Q: The target is the mesencephalic astrocyte-derived neurotrophic factor homolog from Caenorhabditis elegans.

Target sequence: AAPQCEVCKKVLDDVMAKVPAGDKSKPDAIGKVIREHCETTRNKENKFCFYIGALPESATSIMNEVTKPLSWSMPTEKVCLEKLKGKDAQICELKYDKPLDWKTIDLKKMRVKELKNILGEWGEVCKGCTEKAELIKRIEELKPKYVKEEL

Starting minibinder: ERERERERQRERELQIDIYLMRLADKGEEELDEAEGLSLEELEEELRKRVFKEGAKEFRRLNPHLSEKDFERQFKEAFERYMKWYSQ

Backbone model:
């Protein structure tokens, strides 16, 4: 089957793995773990978190649509496909970026957002960067740490 | 009645959050081709575009709101979104 709602499923799976066994039937407890987990997310996972209302800056109108079915032991994929997709199909349209082919990419041709996403996936920042070229330089400096050389 | 209005308000807020995300994605794509701008200038131009197009769409989805309520509700959502976006 196609990997629908992959970001939603990944985030909720990670959350439920963190919820103590005694709390998995308690929507409020699940919601607390969601909010705590979401504060450490980056890129697409942070967008998912913003959408469901798990961030301080976001609306909270659909958190019950997440926590209640999870508290009923509904599988995370089903929560995403049957409860959240029905509220707004765009939540399941969030997809992880394809792995970059570091042998063939040209960072100068990439968009600023894509360059920032590379740094975001590494958990890195470009402190004081004002130009695209500085983003590229930072990525190249960090590349040996995060990108393995292939033959 | 009152509960239904609160639900409609929450739905409007959720809808605008995701729509602002779409506008920002589109604006980033369009602005990336504008050579000569600093990252700060790109973000400021993006902010301007997202506000303008977002306000237009919010009015379309909420045609019955007074101008005062529109400005309060949309502006709050927009500033909340941009605070998140800038992190």
């Amino acid at each position: 089957a196609a990997p629908q709602c992959e970001v939603c499923k990944k985030v909720l799976d990670d959350v439920m793995a963190k919820v103590p066994a005694g709390d998995k039937s308690k929507p409020d407890a699940i919601g607390k773990v969601i909010r705590e987990h979401c504060e450490t997310t980056r890129n697409k996972e942070n967008k998912f978190c913003f959408y469901i209302g798990a961030l301080p800056e976001s609306a909270t109108s659909i958190m019950n649509e997440v926590t209640k079915p999870l508290s009923w032991s509904m599988p995370t994929e089903k929560v995403c496909l049957e409860k959240l997709k029905g509220k707004d199909a765009q939540i399941c349209e969030l997809k992880y970026d394809k792995p970059l082919d570091w042998k063939t990419i040209d960072l100068k041709k990439m968009r600023v957002k894509e360059l920032k996403n590379i740094l975001g996936e590494w958990g890195e920042v470009c402190k004081g960067c004002t130009e695209k070229a500085e983003l590229i330089k930072r990525i190249e400096e960090l590349k040996p740490k995060y990108v393995k050389e292939e033959l | 009645e009152r509960e239904r209005e609160r639900e409609r308000q929450r739905e409007r807020e959720l809808q605008i959050d995701i729509y602002l995300m779409r506008l920002a994605d589109k604006g980033e794509e369009e602005l990336d081709e504008a050579e000569g701008l600093s990252l700060e200038e790109l973000e400021e131009e993006l902010r301007k575009r997202v506000f303008k197009e977002g306000a237009k769409e919010f009015r379309r989805l909420n045609p019955h709101l007074s101008e005062k309520d529109f400005e309060r509700q949309f502006k709050e959502a927009f500033e909340r979104y941009m605070k998140w976006y800038s992190q």

A: None of these binders has been made or assayed, so all structures and binding effects are predictions.

Q: What comes of the first round of binder replacements, R to N at position 10, L to I at 14 and W to Y at 84?

A: Predicted binding is essentially unchanged, so the starting design remains the template, the best so far. In helix 1, N10 and I14 settle against target S61, and I14 also meets I62. In helix 3, tyrosine keeps tryptophan's contacts with target F50, L55 and E57 but loses K47 and the hydrogen bond to N46. Gains and losses may cancel.

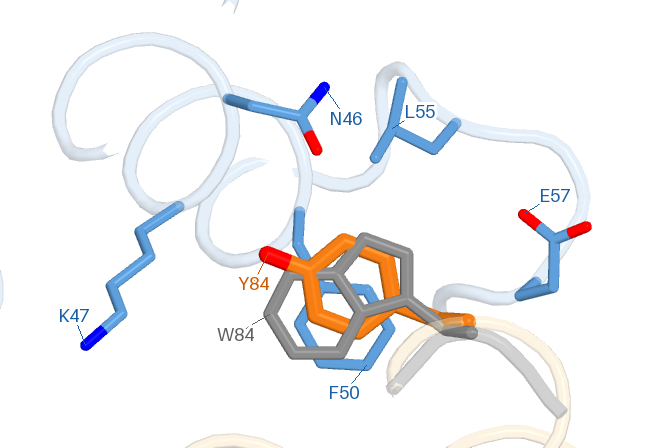
W to Y at position 84 (old side chain gray, new orange), with target N46, K47, F50, L55 and E57 in blue. Here and below, any dashes link polar atoms that lie close in one sampled model; the text follows the consensus of the predictions, so the two can differ.

Q: What about E to V at position 13, L to N at 39 and R to H at 80?

A: These are expected to hurt greatly, and the binder cannot be placed reliably. In the template, L39 of helix 2 nestles among target V112, C129, T130, E131 and L135. Polar asparagine probably suits that partly hydrophobic site poorly, though the other replacements may share the blame.

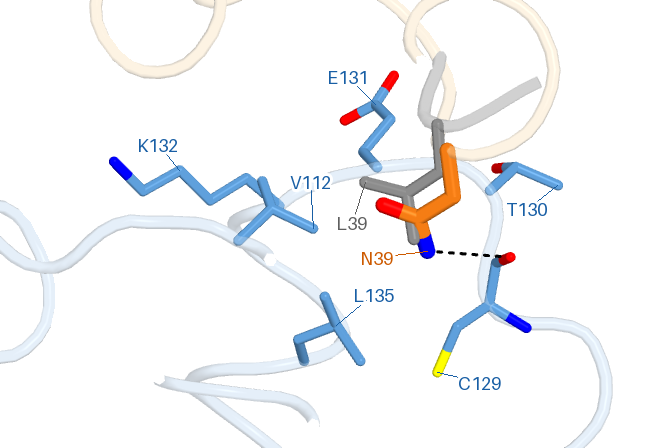
L to N at position 39, with target V112, C129, T130, E131 and L135.

Q: And K to N at position 83?

A: It makes little difference to predicted binding. Lysine rests against target E57, which the shorter asparagine hardly reaches, so that contact looks dispensable.

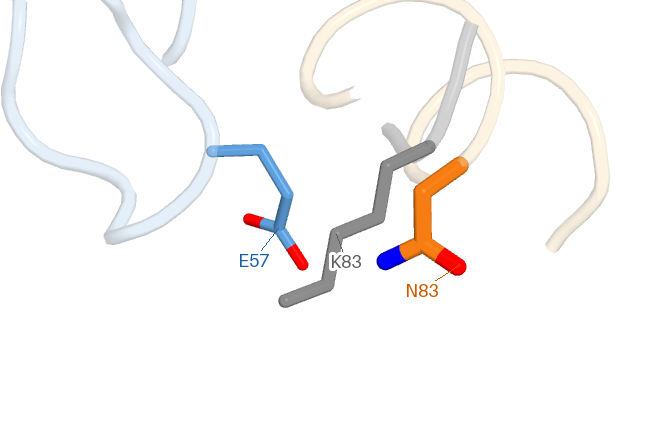
K to N at position 83, with target E57.

Q: How do D to L at position 17, I to V at 18 and R to L at 22 fare?

A: Predicted binding is reduced. L17 lies against target F50 and Y51 but lacks aspartate's hydrogen bond to the A59 backbone. V18 exchanges target Y51 and Q90 for D88, and L22 loses arginine's salt bridge to target E93. The lost polar bonds may outweigh the new hydrophobic contact.

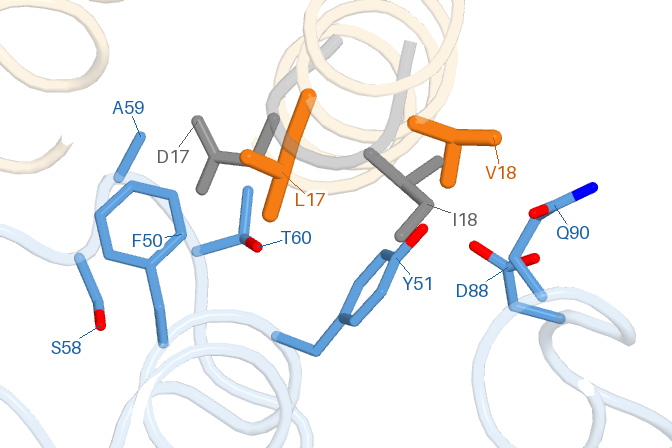
D to L at position 17 and I to V at 18, with target F50, Y51, A59, D88 and Q90.

Q: What follows from E to D at position 29, S to N at 38 and L to S at 39?

A: The set is expected to hurt. D29 loses glutamate's salt bridge to target R111, while loop residue 38 stays peripheral. S39 hydrogen-bonds to target K116 but keeps only V112 of leucine's partners, and the backbone bond to T130 disappears. This again suggests that position 39 needs hydrophobic bulk, without isolating it.

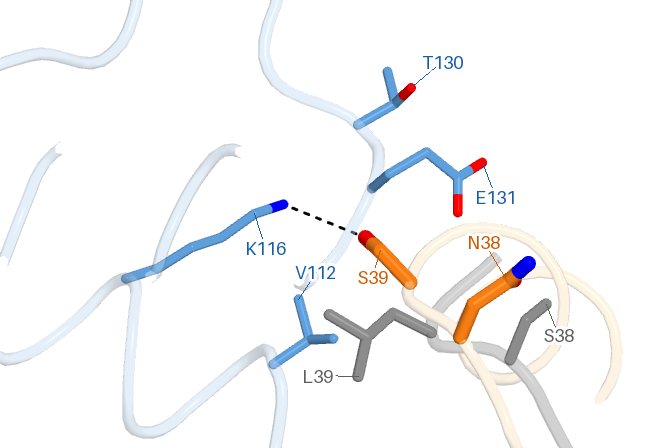
L to S at position 39 and S to N at 38, with target V112, K116, T130 and E131 and the old binder overlaid on the new pose.

Q: What about D to E at position 17, E to D at 28 and R to K at 80?

A: Predicted binding is sharply reduced, with no dependable placement. In the template, D17 hydrogen-bonds to the backbone of target A59, E28 pairs with target K113, and R80 touches target E57. Every charge is preserved, so side-chain length or shape presumably matters somewhere among them.

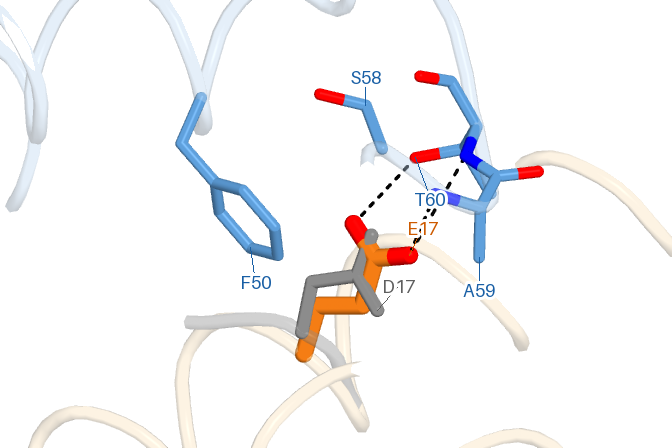
D to E at position 17, with target F50, S58, A59 and T60.

Q: And M to R at position 21?

A: This is expected to help greatly, and it becomes the template. Methionine lies against target K47, F50 and Y51. Arginine keeps Y51, forms a salt bridge with D88 and hydrogen-bonds to Q90. Its long stem and charged tip seem to suit an aromatic surface bordered by polar groups, even though binder D17 loses its contacts with target F50 and A59.

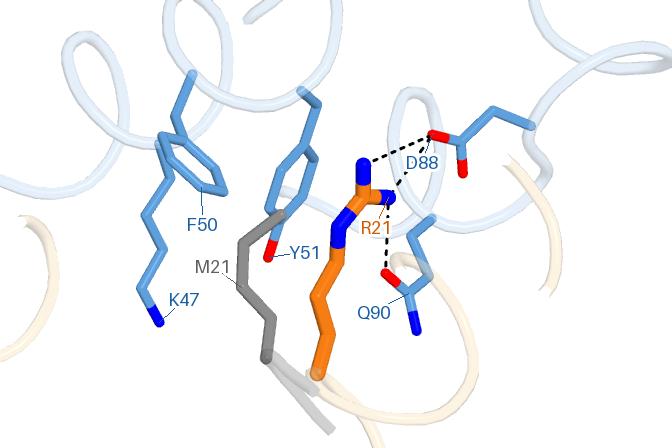
M to R at position 21, with target K47, F50, Y51, D88 and Q90.

Q: What happens with R to H at position 80 and W to H at 84?

A: Predicted binding is much reduced. Arginine hydrogen-bonds to the target backbone at P56, E57 and S58, whereas H80 keeps only the E57 bond. H84 gains a bond to target E57 but loses N46 and K47. Histidine may be too small at either position or both.

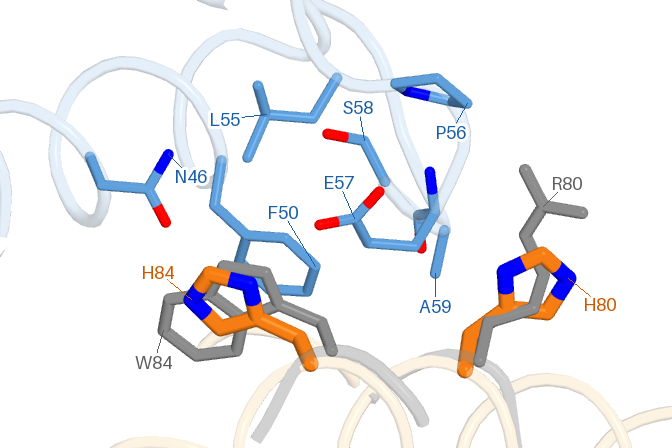
R to H at position 80 and W to H at 84, with target N46, F50, P56, E57 and S58.

Q: How about R to K at position 22 and L to K at 37?

A: The pair is expected to hurt. Despite keeping the charge, K22 loses the salt bridge to target E93 and only grazes Q90, perhaps for lack of arginine's reach. Loop residue 37 skims target E131 either way.

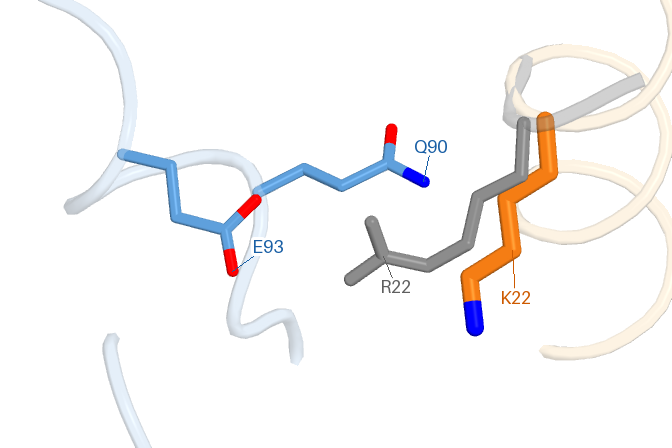
R to K at position 22, with target Q90 and E93.

Q: What does E to N at position 13 do?

A: Predicted binding is probably reduced. Both side chains only brush target T60, so local contacts offer no explanation. Elsewhere, binder I18 loses its hold on target Q90.

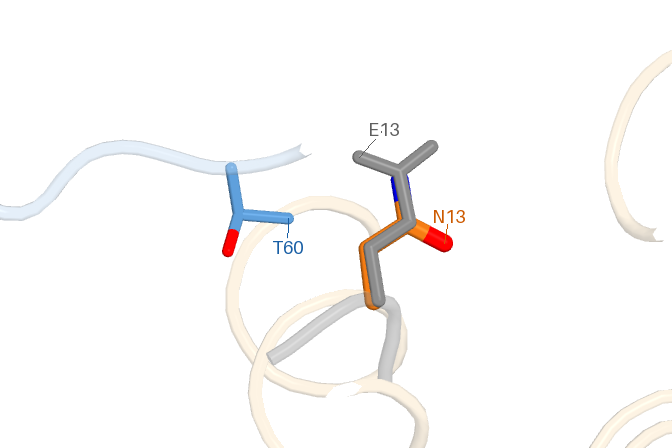
E to N at position 13, with target T60.

Q: And L to R at position 42?

A: It is expected to hurt slightly. This helix 2 position scarcely reaches target V112 with either residue. Binder K83 and Q87 lose contact with target E57, though the link to the replacement is unclear.

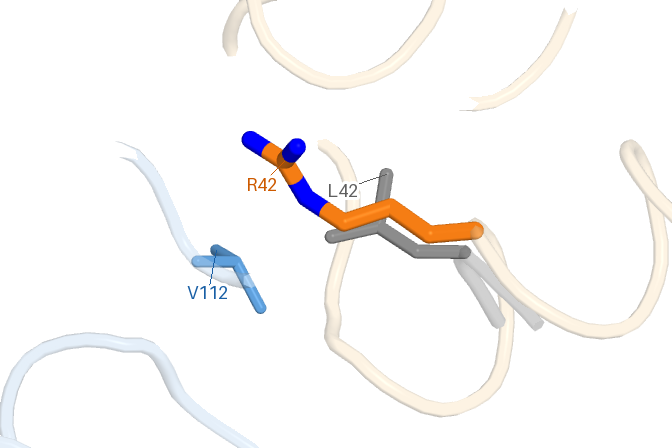
L to R at position 42, with target V112.

Q: What comes of E to W at position 28 and S to T at 38?

A: Predicted binding holds about level, and the template stays. Glutamate touches only target K113, while tryptophan spreads across V112, K113 and K116. T38 sits closer to target E131. However, binder L39 loses target V112 and binder I18 loses target Q90, which may offset the gains.

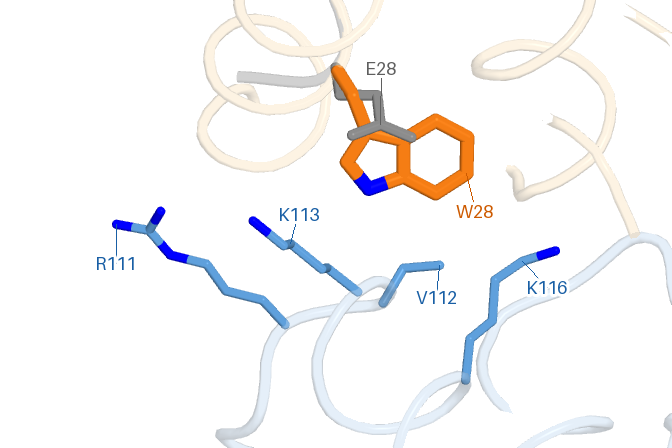
E to W at position 28, with target R111, V112, K113 and K116.

Q: How do L to R at position 42, R to K at 80 and Y to F at 81 fare?

A: Predicted binding is improved, and all three enter the template. R42 now rests against target V112. K80 still touches target E57 but keeps only the S58 bond among arginine's backbone bonds. F81 meets target F50 as tyrosine does, suggesting the hydroxyl is unnecessary. R42 alone and K80 in round six feature in predicted losses, so the gain belongs to the combination, and the contacts do not clearly explain it.

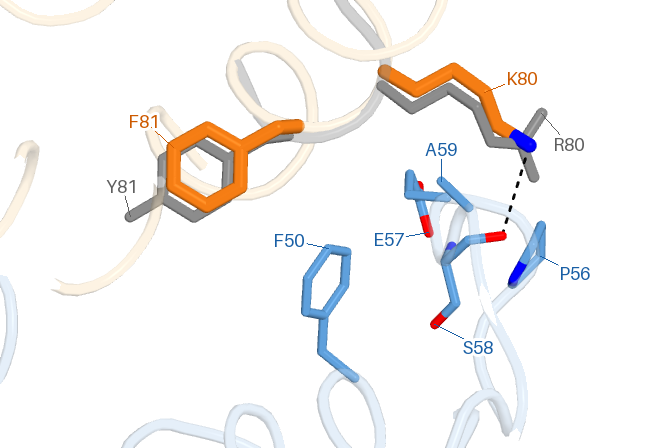
R to K at position 80 and Y to F at 81, with target F50, P56, E57, S58 and A59.

Q: What about L to Q at position 14, R to N at 22 and D to W at 32?

A: They are expected to hurt badly, leaving the bound arrangement uncertain. In the template, L14 touches target I62, while R22 and D32 form salt bridges with target E93 and R111, respectively. Removing a hydrophobic contact and both charges may be too much at once.

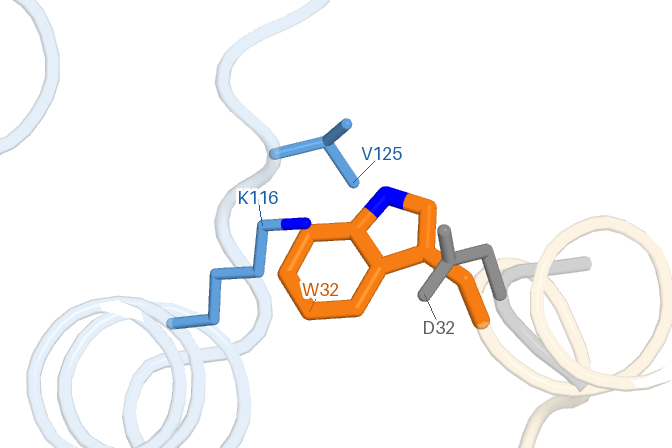
D to W at position 32, with target K116 and V125 and the old binder superimposed on the new pose.

Q: And E to N at position 13 with A to Q at 77?

A: Together they are expected to help, and both are kept. N13 still only brushes target T60. Alanine has no steady contact, whereas the longer Q77 just reaches target A59 and T60. Binder K80 trades its bond to target S58 for contact with A59. These small shifts hardly explain the gain. N13 alone is probably unfavorable on an earlier template, but Q77 is never assessed alone.

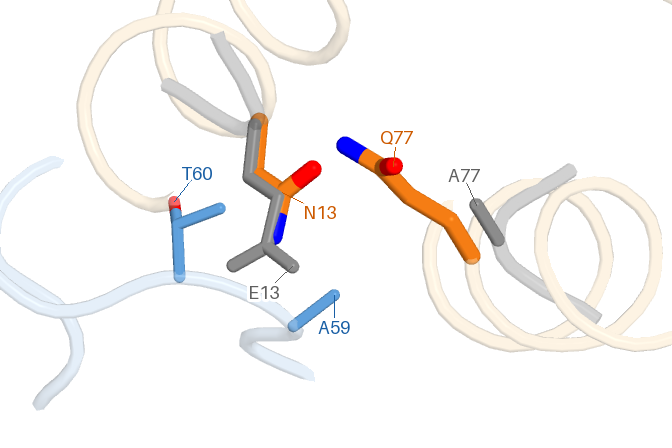
A to Q at position 77 and E to N at 13, with target A59 and T60.

Q: Which design is best overall?

A: The current template, carrying N13, R21, R42, Q77, K80 and F81. Its predicted binding is greatly improved over the start, and its interface is modelled with confidence.

Final sequence: ERERERERQRERNLQIDIYLRRLADKGEEELDEAEGLSLEEREEELRKRVFKEGAKEFRRLNPHLSEKDFERQFKEQFEKFMKWYSQ

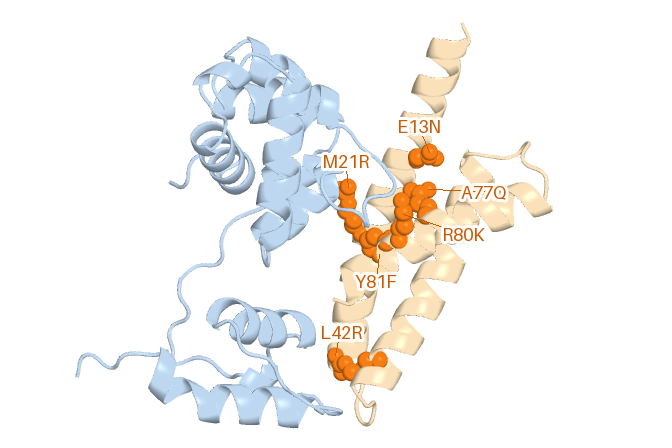
The final complex, with the target pale blue, the binder pale orange and side chains that differ from the start as orange spheres.

Q: What does this target want from a binder?

A: The predictions most clearly favor arginine at position 21, spanning target Y51, D88 and Q90. Judging from combined replacements, they also favor leucine at 39 against target V112 and L135, and aromatic rings at 81 and 84 against target F50, with tryptophan at 84 also bonding to N46.

Around these, the favored binder keeps D17 bonded to target T60, I18 beside target D88 and Q90, and acidic residues at 28, 29 and 32 facing target R111 and K113, though 28 appears to tolerate tryptophan. Arginine or lysine at 80 suits the target loop around E57.

The predictions argue against small polar residues at 39, histidines at 80 and 84, and replacing D17 or R22, although each warning rests on rounds with several replacements. They also caution against assuming that a replacement is harmless because it keeps the charge.